Designing a minibinder against a beta-ketoacyl synthase

The target is a beta-ketoacyl synthase from Pseudidiomarina, possibly a single domain of it: MLMFSKAAVMAQNDDAYAQDPLQSIPASTRRRLSPYAKLLMRGVLQLLEHHPQAAKIPVVLASQHGDLHRTIKLLHELAADQPLSPTQFSLSVNNAVLGQLSILLGNTAAMTTIAAGERTFAMGWLEASLQLQQAPEVLFIYTDEPPPEPYLEHAALPERSFTFVTLLSREEGCPVRFETHQAATANTSLISAAEHLQRSITQLQATQVELCRDNQRWQWHVGG

The starting binder is: MSEELKEKLKEAVEDFKEKKKKSGGKNGEKLFKDLMKDVFRIAEKYPDESLFDVLMQVIPYLQQ

The two are predicted to dock like this:
Amino acid sequence: MLMFSKAAVMAQNDDAYAQDPLQSIPASTRRRLSPYAKLLMRGVLQLLEHHPQAAKIPVVLASQHGDLHRTIKLLHELAADQPLSPTQFSLSVNNAVLGQLSILLGNTAAMTTIAAGERTFAMGWLEASLQLQQAPEVLFIYTDEPPPEPYLEHAALPERSFTFVTLLSREEGCPVRFETHQAATANTSLISAAEHLQRSITQLQATQVELCRDNQRWQWHVGG
Amino acid sequence: MSEELKEKLKEAVEDFKEKKKKSGGKNGEKLFKDLMKDVFRIAEKYPDESLFDVLMQVIPYLQQ
């Protein structure tokens, strides 16, 4: 499946910034963002700095866990016989961060969330690729955090908190061919695959990026 | 979501509620951590279900 990428960025919690991308949004908005939402917004705002047209296009968010830390916090409050506030509940659902993004950007285009276990990154990429049949550009976002301690052992992915953002295009940018194959012998690192994609798209470097999870193998042929 | 998974989640919450009642509200933090560990162990047996969806299913059982 052939598409193009005009840009790719990553954000991690330990990134060093000359200026925090979040400083471009109102302080009242920043205060309402969870760490998960902040991670997502940093990635998106970095991409928008050089591609402002991406503020108004369809969005696909791939996230296996969503805002898991907030969800566990709400469960803790409910288990302690505290009533759920409608606001806290609405902010914990998987697409709540897309609502916050939509308002921040004034984006009324389609907002889609994909969760598919360890296949989430690849299935989100596939969904974004399919949406290019209906739109000339689609913003693909992967954002996740590992579960909080003491629950780290219960999910292998992501290896660390990160967001990956790419501006996908039907016609313009770095060519990317995405392929799915059956049966991989060993799992590979998701964050390493995302880093490789981000670098190769940004440097226009011809390469193959591979992700192997859940007995499937996905390949991105960048530049070729 | 399978009915088997829902029943296991419901049983885990019912066990938590029983232990909470017997403790008179003491040990709430430990009991919650034990509940969450049980929920995560259950979720591992159903890899096609997102962990988020499993946790969201726990909410109605805690509210009953």

Every structure and outcome here is a computed prediction, with no measured affinity behind it.

1. What does E44L do in the binder's second helix? Predicted binding is unchanged. Glu44 touches and hydrogen-bonds to target His154, while leucine keeps only the contact, so that bond seems dispensable here. The starting binder remains the working design.

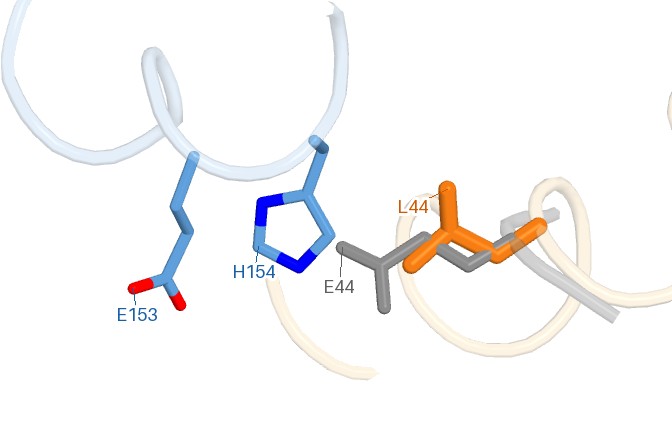
E44L beside target Glu153 and His154, with the old side chain gray, the new one orange and target residues blue. Here and below, any dashes link polar atoms that lie close in one sampled model; only those that persist from model to model count as bonds in the text.

2. How does F52Q fare in the third helix? It brings a large predicted gain. Phe52 rests against target loop residues His65, Val93 and Asn94. Gln52 instead lies along target Gly66 and Asp67, hydrogen-bonds to the backbone of Asp67 and Ser92, and pairs its own backbone with that of His65. These accessible backbone groups probably suit a polar partner better than a phenyl ring. This becomes the working design.

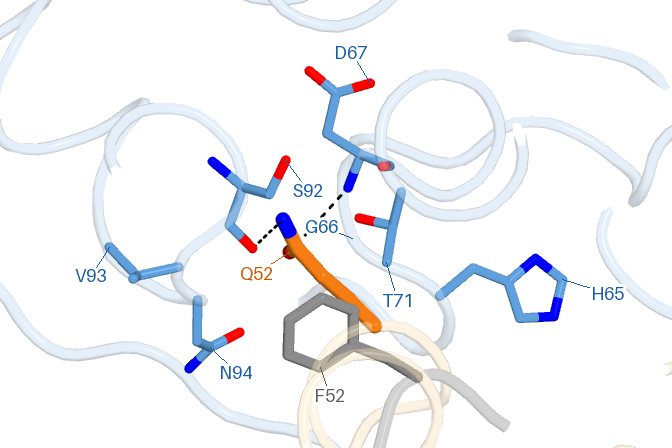
F52Q among target His65, Gly66, Asp67, Ser92, Val93 and Asn94.

3. What happens with F32Y and K37V together in the second helix? The pair scores below the working design and is dropped. Phe32 nestles among target Ile72, Leu75, His76 and Ala79; tyrosine adds hydrogen bonds to the backbone there. Val37, like lysine, touches target Tyr151. Burying a hydroxyl may be costly, but neither substitution is tested alone.

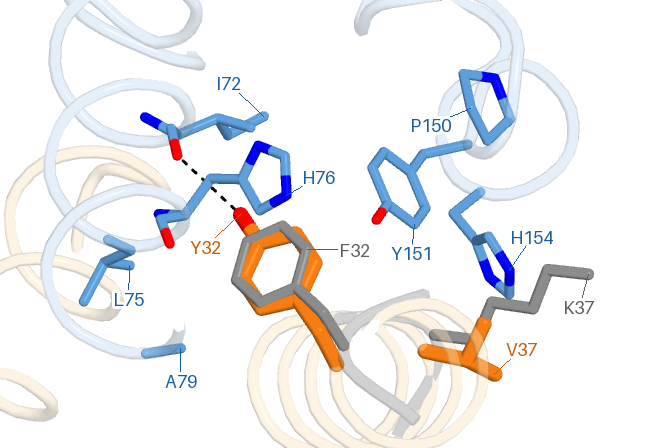
F32Y and K37V with target Ile72, Leu75, His76, Ala79 and Tyr151.

4. What about D48E with Q52H? Predicted affinity is about the same, and neither is kept. Binder loop residue 48 loses its faint contact with target Ala115 and Ala116. His52 gives up glutamine's bonds to target His65 and Asp67, but still bonds to the Ser92 backbone and meets Val93 and Asn94, which may compensate.

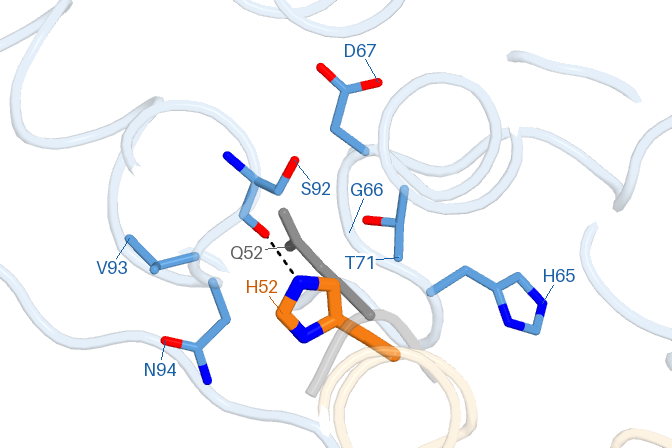
Q52H near target His65, Asp67, Ser92, Val93 and Asn94.

5. Does K37H change anything in the second helix? Predicted binding is improved. Histidine preserves lysine's contact with target Tyr151 and adds a hydrogen bond to target His154. A compact polar ring that engages both residues plausibly explains the gain. His37 joins the working design.

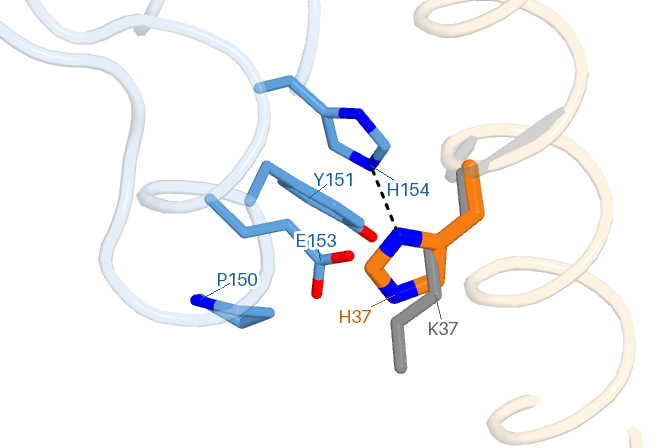
K37H facing target Pro150, Tyr151, Glu153 and His154.

6. What follows from K33E, a charge reversal in the same helix? It scores level with the working design and is set aside. Both side chains only graze target Pro150 and Tyr151, suggesting that charge matters little at this edge.

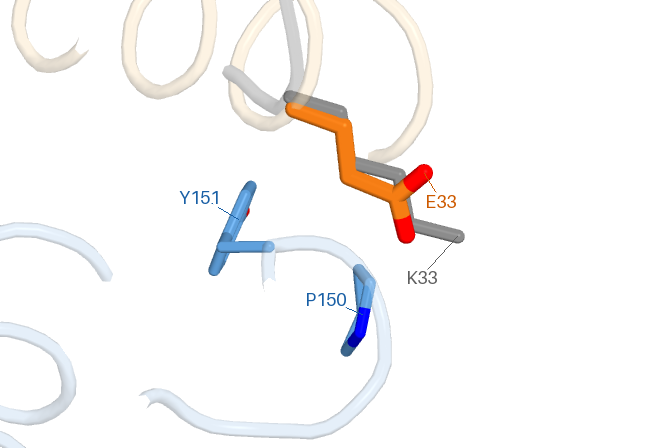
K33E next to target Pro150 and Tyr151.

7. How do L51T and Q52E fare in the third helix? Predicted affinity is higher. Thr51 retains leucine's contacts with target His65 and Leu68, adding hydrogen bonds to His65 and the Gln64 backbone. In the current working model, Gln52 bonds to the backbone of target Ser92 and Val93; Glu52 bonds instead to that of Asp67 and, through its own backbone, His65. Binder Pro47 and Asp53 also gain bonds to target Ala116 and Asn94, respectively. The richer polar network may be responsible, though the credit cannot be divided. Both substitutions are carried forward.

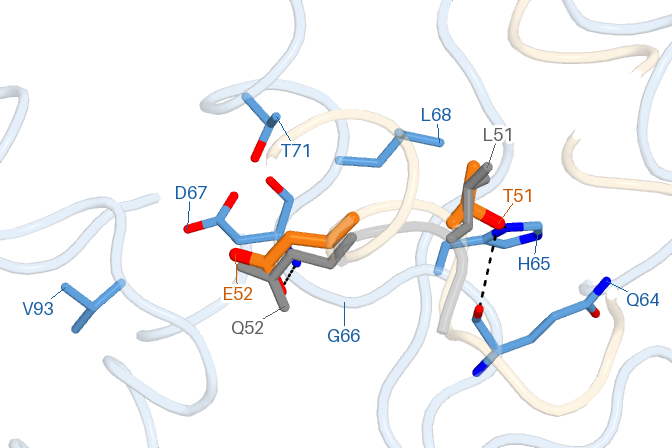
L51T and Q52E along target Gln64, His65, Gly66, Asp67 and Leu68.

8. What is the effect of F40S in the second helix? It is expected to hurt binding. Phe40 spans target Leu68, Ile72, Pro147, Tyr151 and His154, whereas serine reaches only Leu152. Binder His37 and Glu44 also lose their bonds to target His154. A small polar side chain probably leaves this largely hydrophobic patch underfilled, and Phe40 stays.

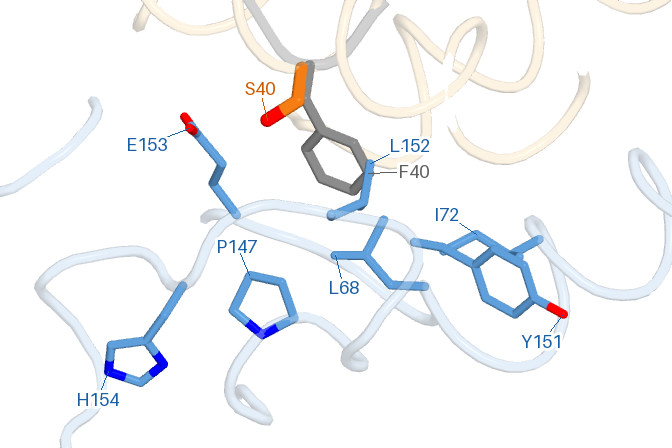
F40S with target Leu68, Ile72, Pro147, Tyr151, Leu152 and His154.

9. How does I59M compare in the third helix? Predicted binding holds steady, so Ile59 remains. Isoleucine touches target Leu74 and Leu78, while methionine reaches Leu75, Leu78 and Ser92. This leucine-rich surface appears to accept either hydrophobic shape.

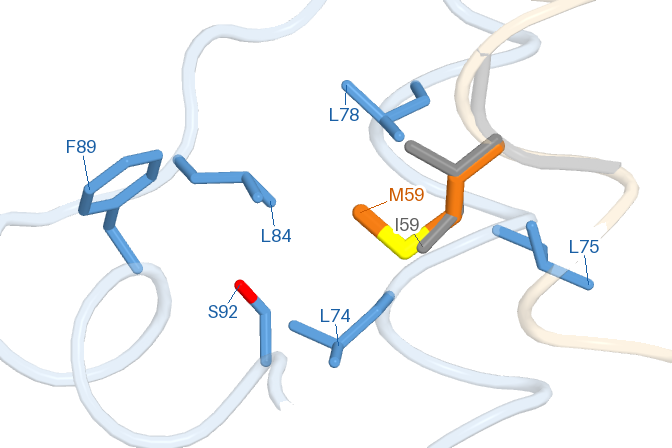
I59M against target Leu74, Leu75, Leu78 and Ser92.

10. What does D53T do in that helix? It gives neither a predicted gain nor a loss, and is not kept. Asp53 hydrogen-bonds to target Asn94, which threonine merely brushes, so that bond seems to contribute little.

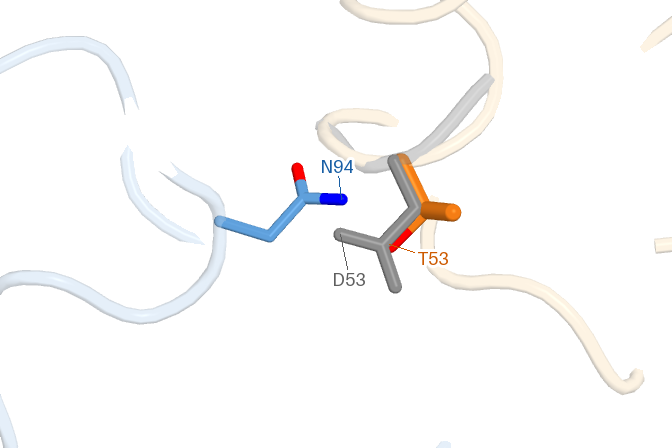
D53T beside target Asn94.

11. What comes of combining H37F and E52H? Predicted binding is reduced, and both are discarded. Phe37 contacts target Pro150 and Tyr151 but cannot make histidine's bond to His154. His52 keeps the backbone pairing with target His65 and trades the Asp67 bond for bonds to Thr71 and the Ser92 backbone. Losing the His154 bond is a plausible cause given design 5, but either substitution could be responsible.

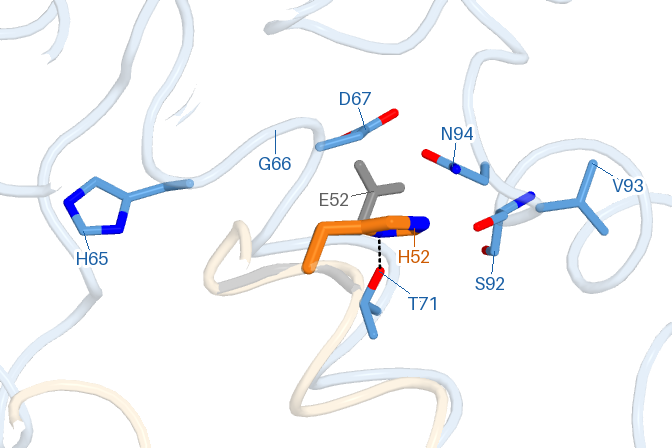
E52H among target His65, Asp67, Thr71 and Ser92.

12. Does shortening a side chain with I59V matter? Predicted affinity stays much the same, and Ile59 is retained. Valine holds on to target Leu78 but loses Leu74, which binder Met56 now touches, perhaps making up the difference.

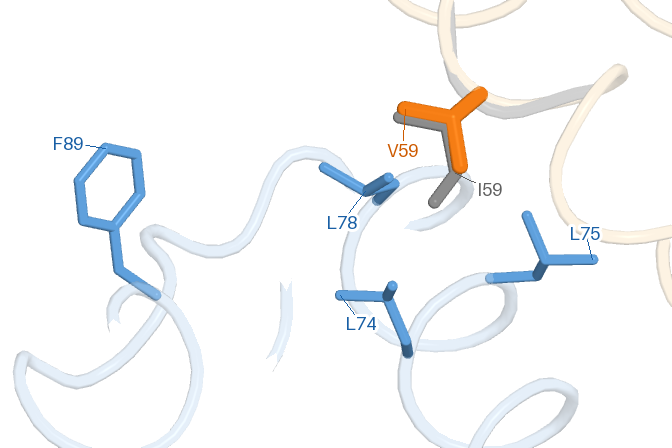
I59V near target Leu74, Leu75, Leu78 and Phe89.

13. How does R41L score in the second helix? It is about even with the working design, which keeps Arg41. Leucine sits against target His154 where arginine only skims it, but the closer contact brings no predicted benefit.

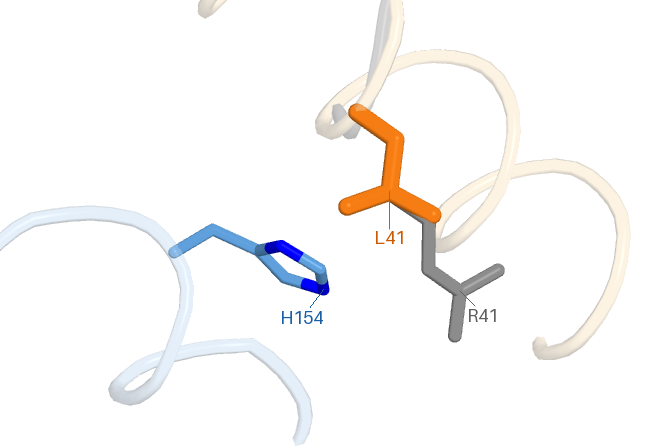
R41L next to target His154.

14. What does D48E do on its own? Predicted binding is unchanged, and Asp48 stays. Aspartate in this binder loop lightly touches target Ala115 and Ala116, and the longer glutamate just grazes Ala115. Binder Asp53 loses its bond to target Asn94, again at no evident cost.

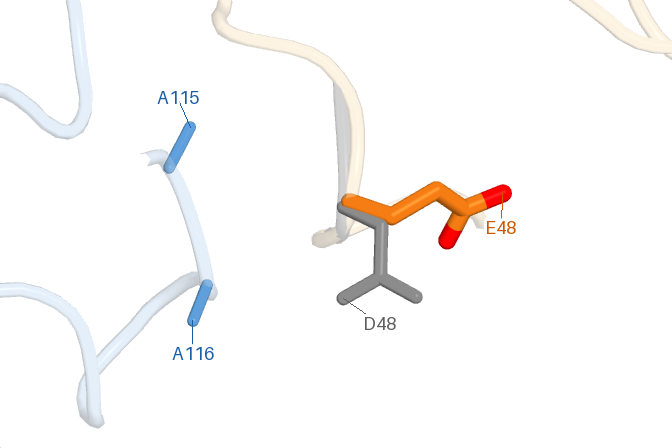
D48E alongside target Ala115 and Ala116.

15. What if D48S removes that charge? The design scores about the same and is not adopted. Of aspartate's faint contacts, serine keeps only target Ala115, suggesting that this position depends little on length or charge.

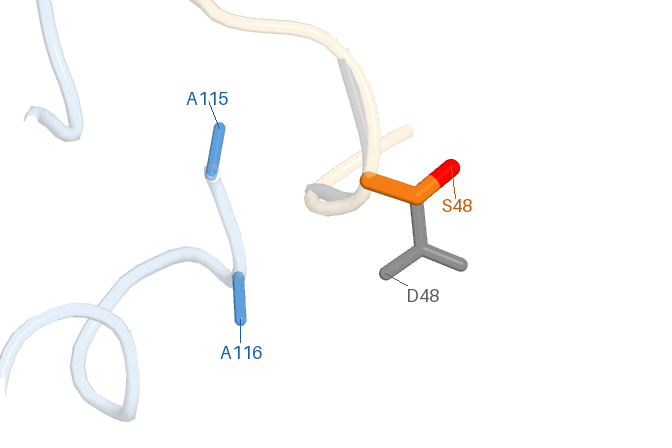
D48S beside target Ala115 and Ala116.

16. What happens with M56S in the third helix? Predicted affinity is essentially unchanged, and Met56 is kept. Methionine lies against target Thr71, Ser92 and Val93, while serine scarcely reaches Thr71. The contacts do not explain why this loss is tolerated.

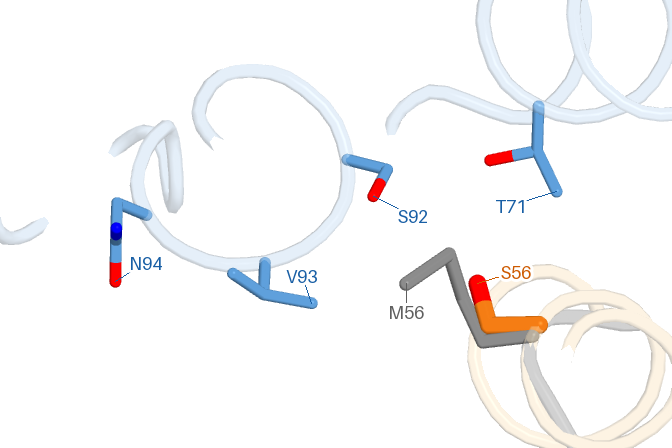
M56S with target Thr71, Ser92, Val93 and Asn94.

The best overall is design 7. It carries K37H, L51T and F52E relative to the starting binder, scores far above it, and has a confidently predicted interface.

Its sequence is: MSEELKEKLKEAVEDFKEKKKKSGGKNGEKLFKDLMHDVFRIAEKYPDESTEDVLMQVIPYLQQ

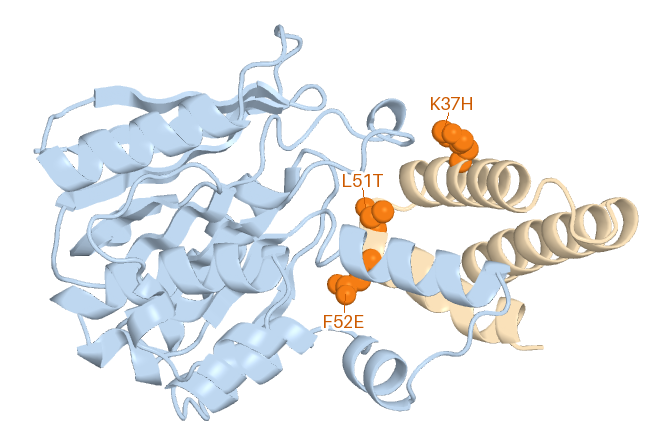
The final complex, with the target pale blue, the binder pale orange and side chains that differ from the start as orange spheres.

The predictions favor a hydrophobic center bordered by hydrogen bonds. Binder Phe32, Met36, Phe40, Leu55, Val58 and Ile59 cover the target's helical surface from Leu68 to Ala79, although positions 36, 55 and 58 are untested. Position 40 favors the large ring over serine, while 59 accepts several hydrophobic shapes.

At the borders, the predictions favor histidine at binder position 37, facing target Tyr151 and His154, and polar residues facing the target loop from Gln64 to Asp67. Replacing binder Phe52 with glutamine gives the largest predicted gain, and Thr51 with Glu52 adds to it. Binder positions 33, 41, 44, 48, 53 and 56 tolerate the substitutions tried. The predictions argue against phenylalanine at 52, serine at 40, and the pairs F32Y with K37V and H37F with E52H.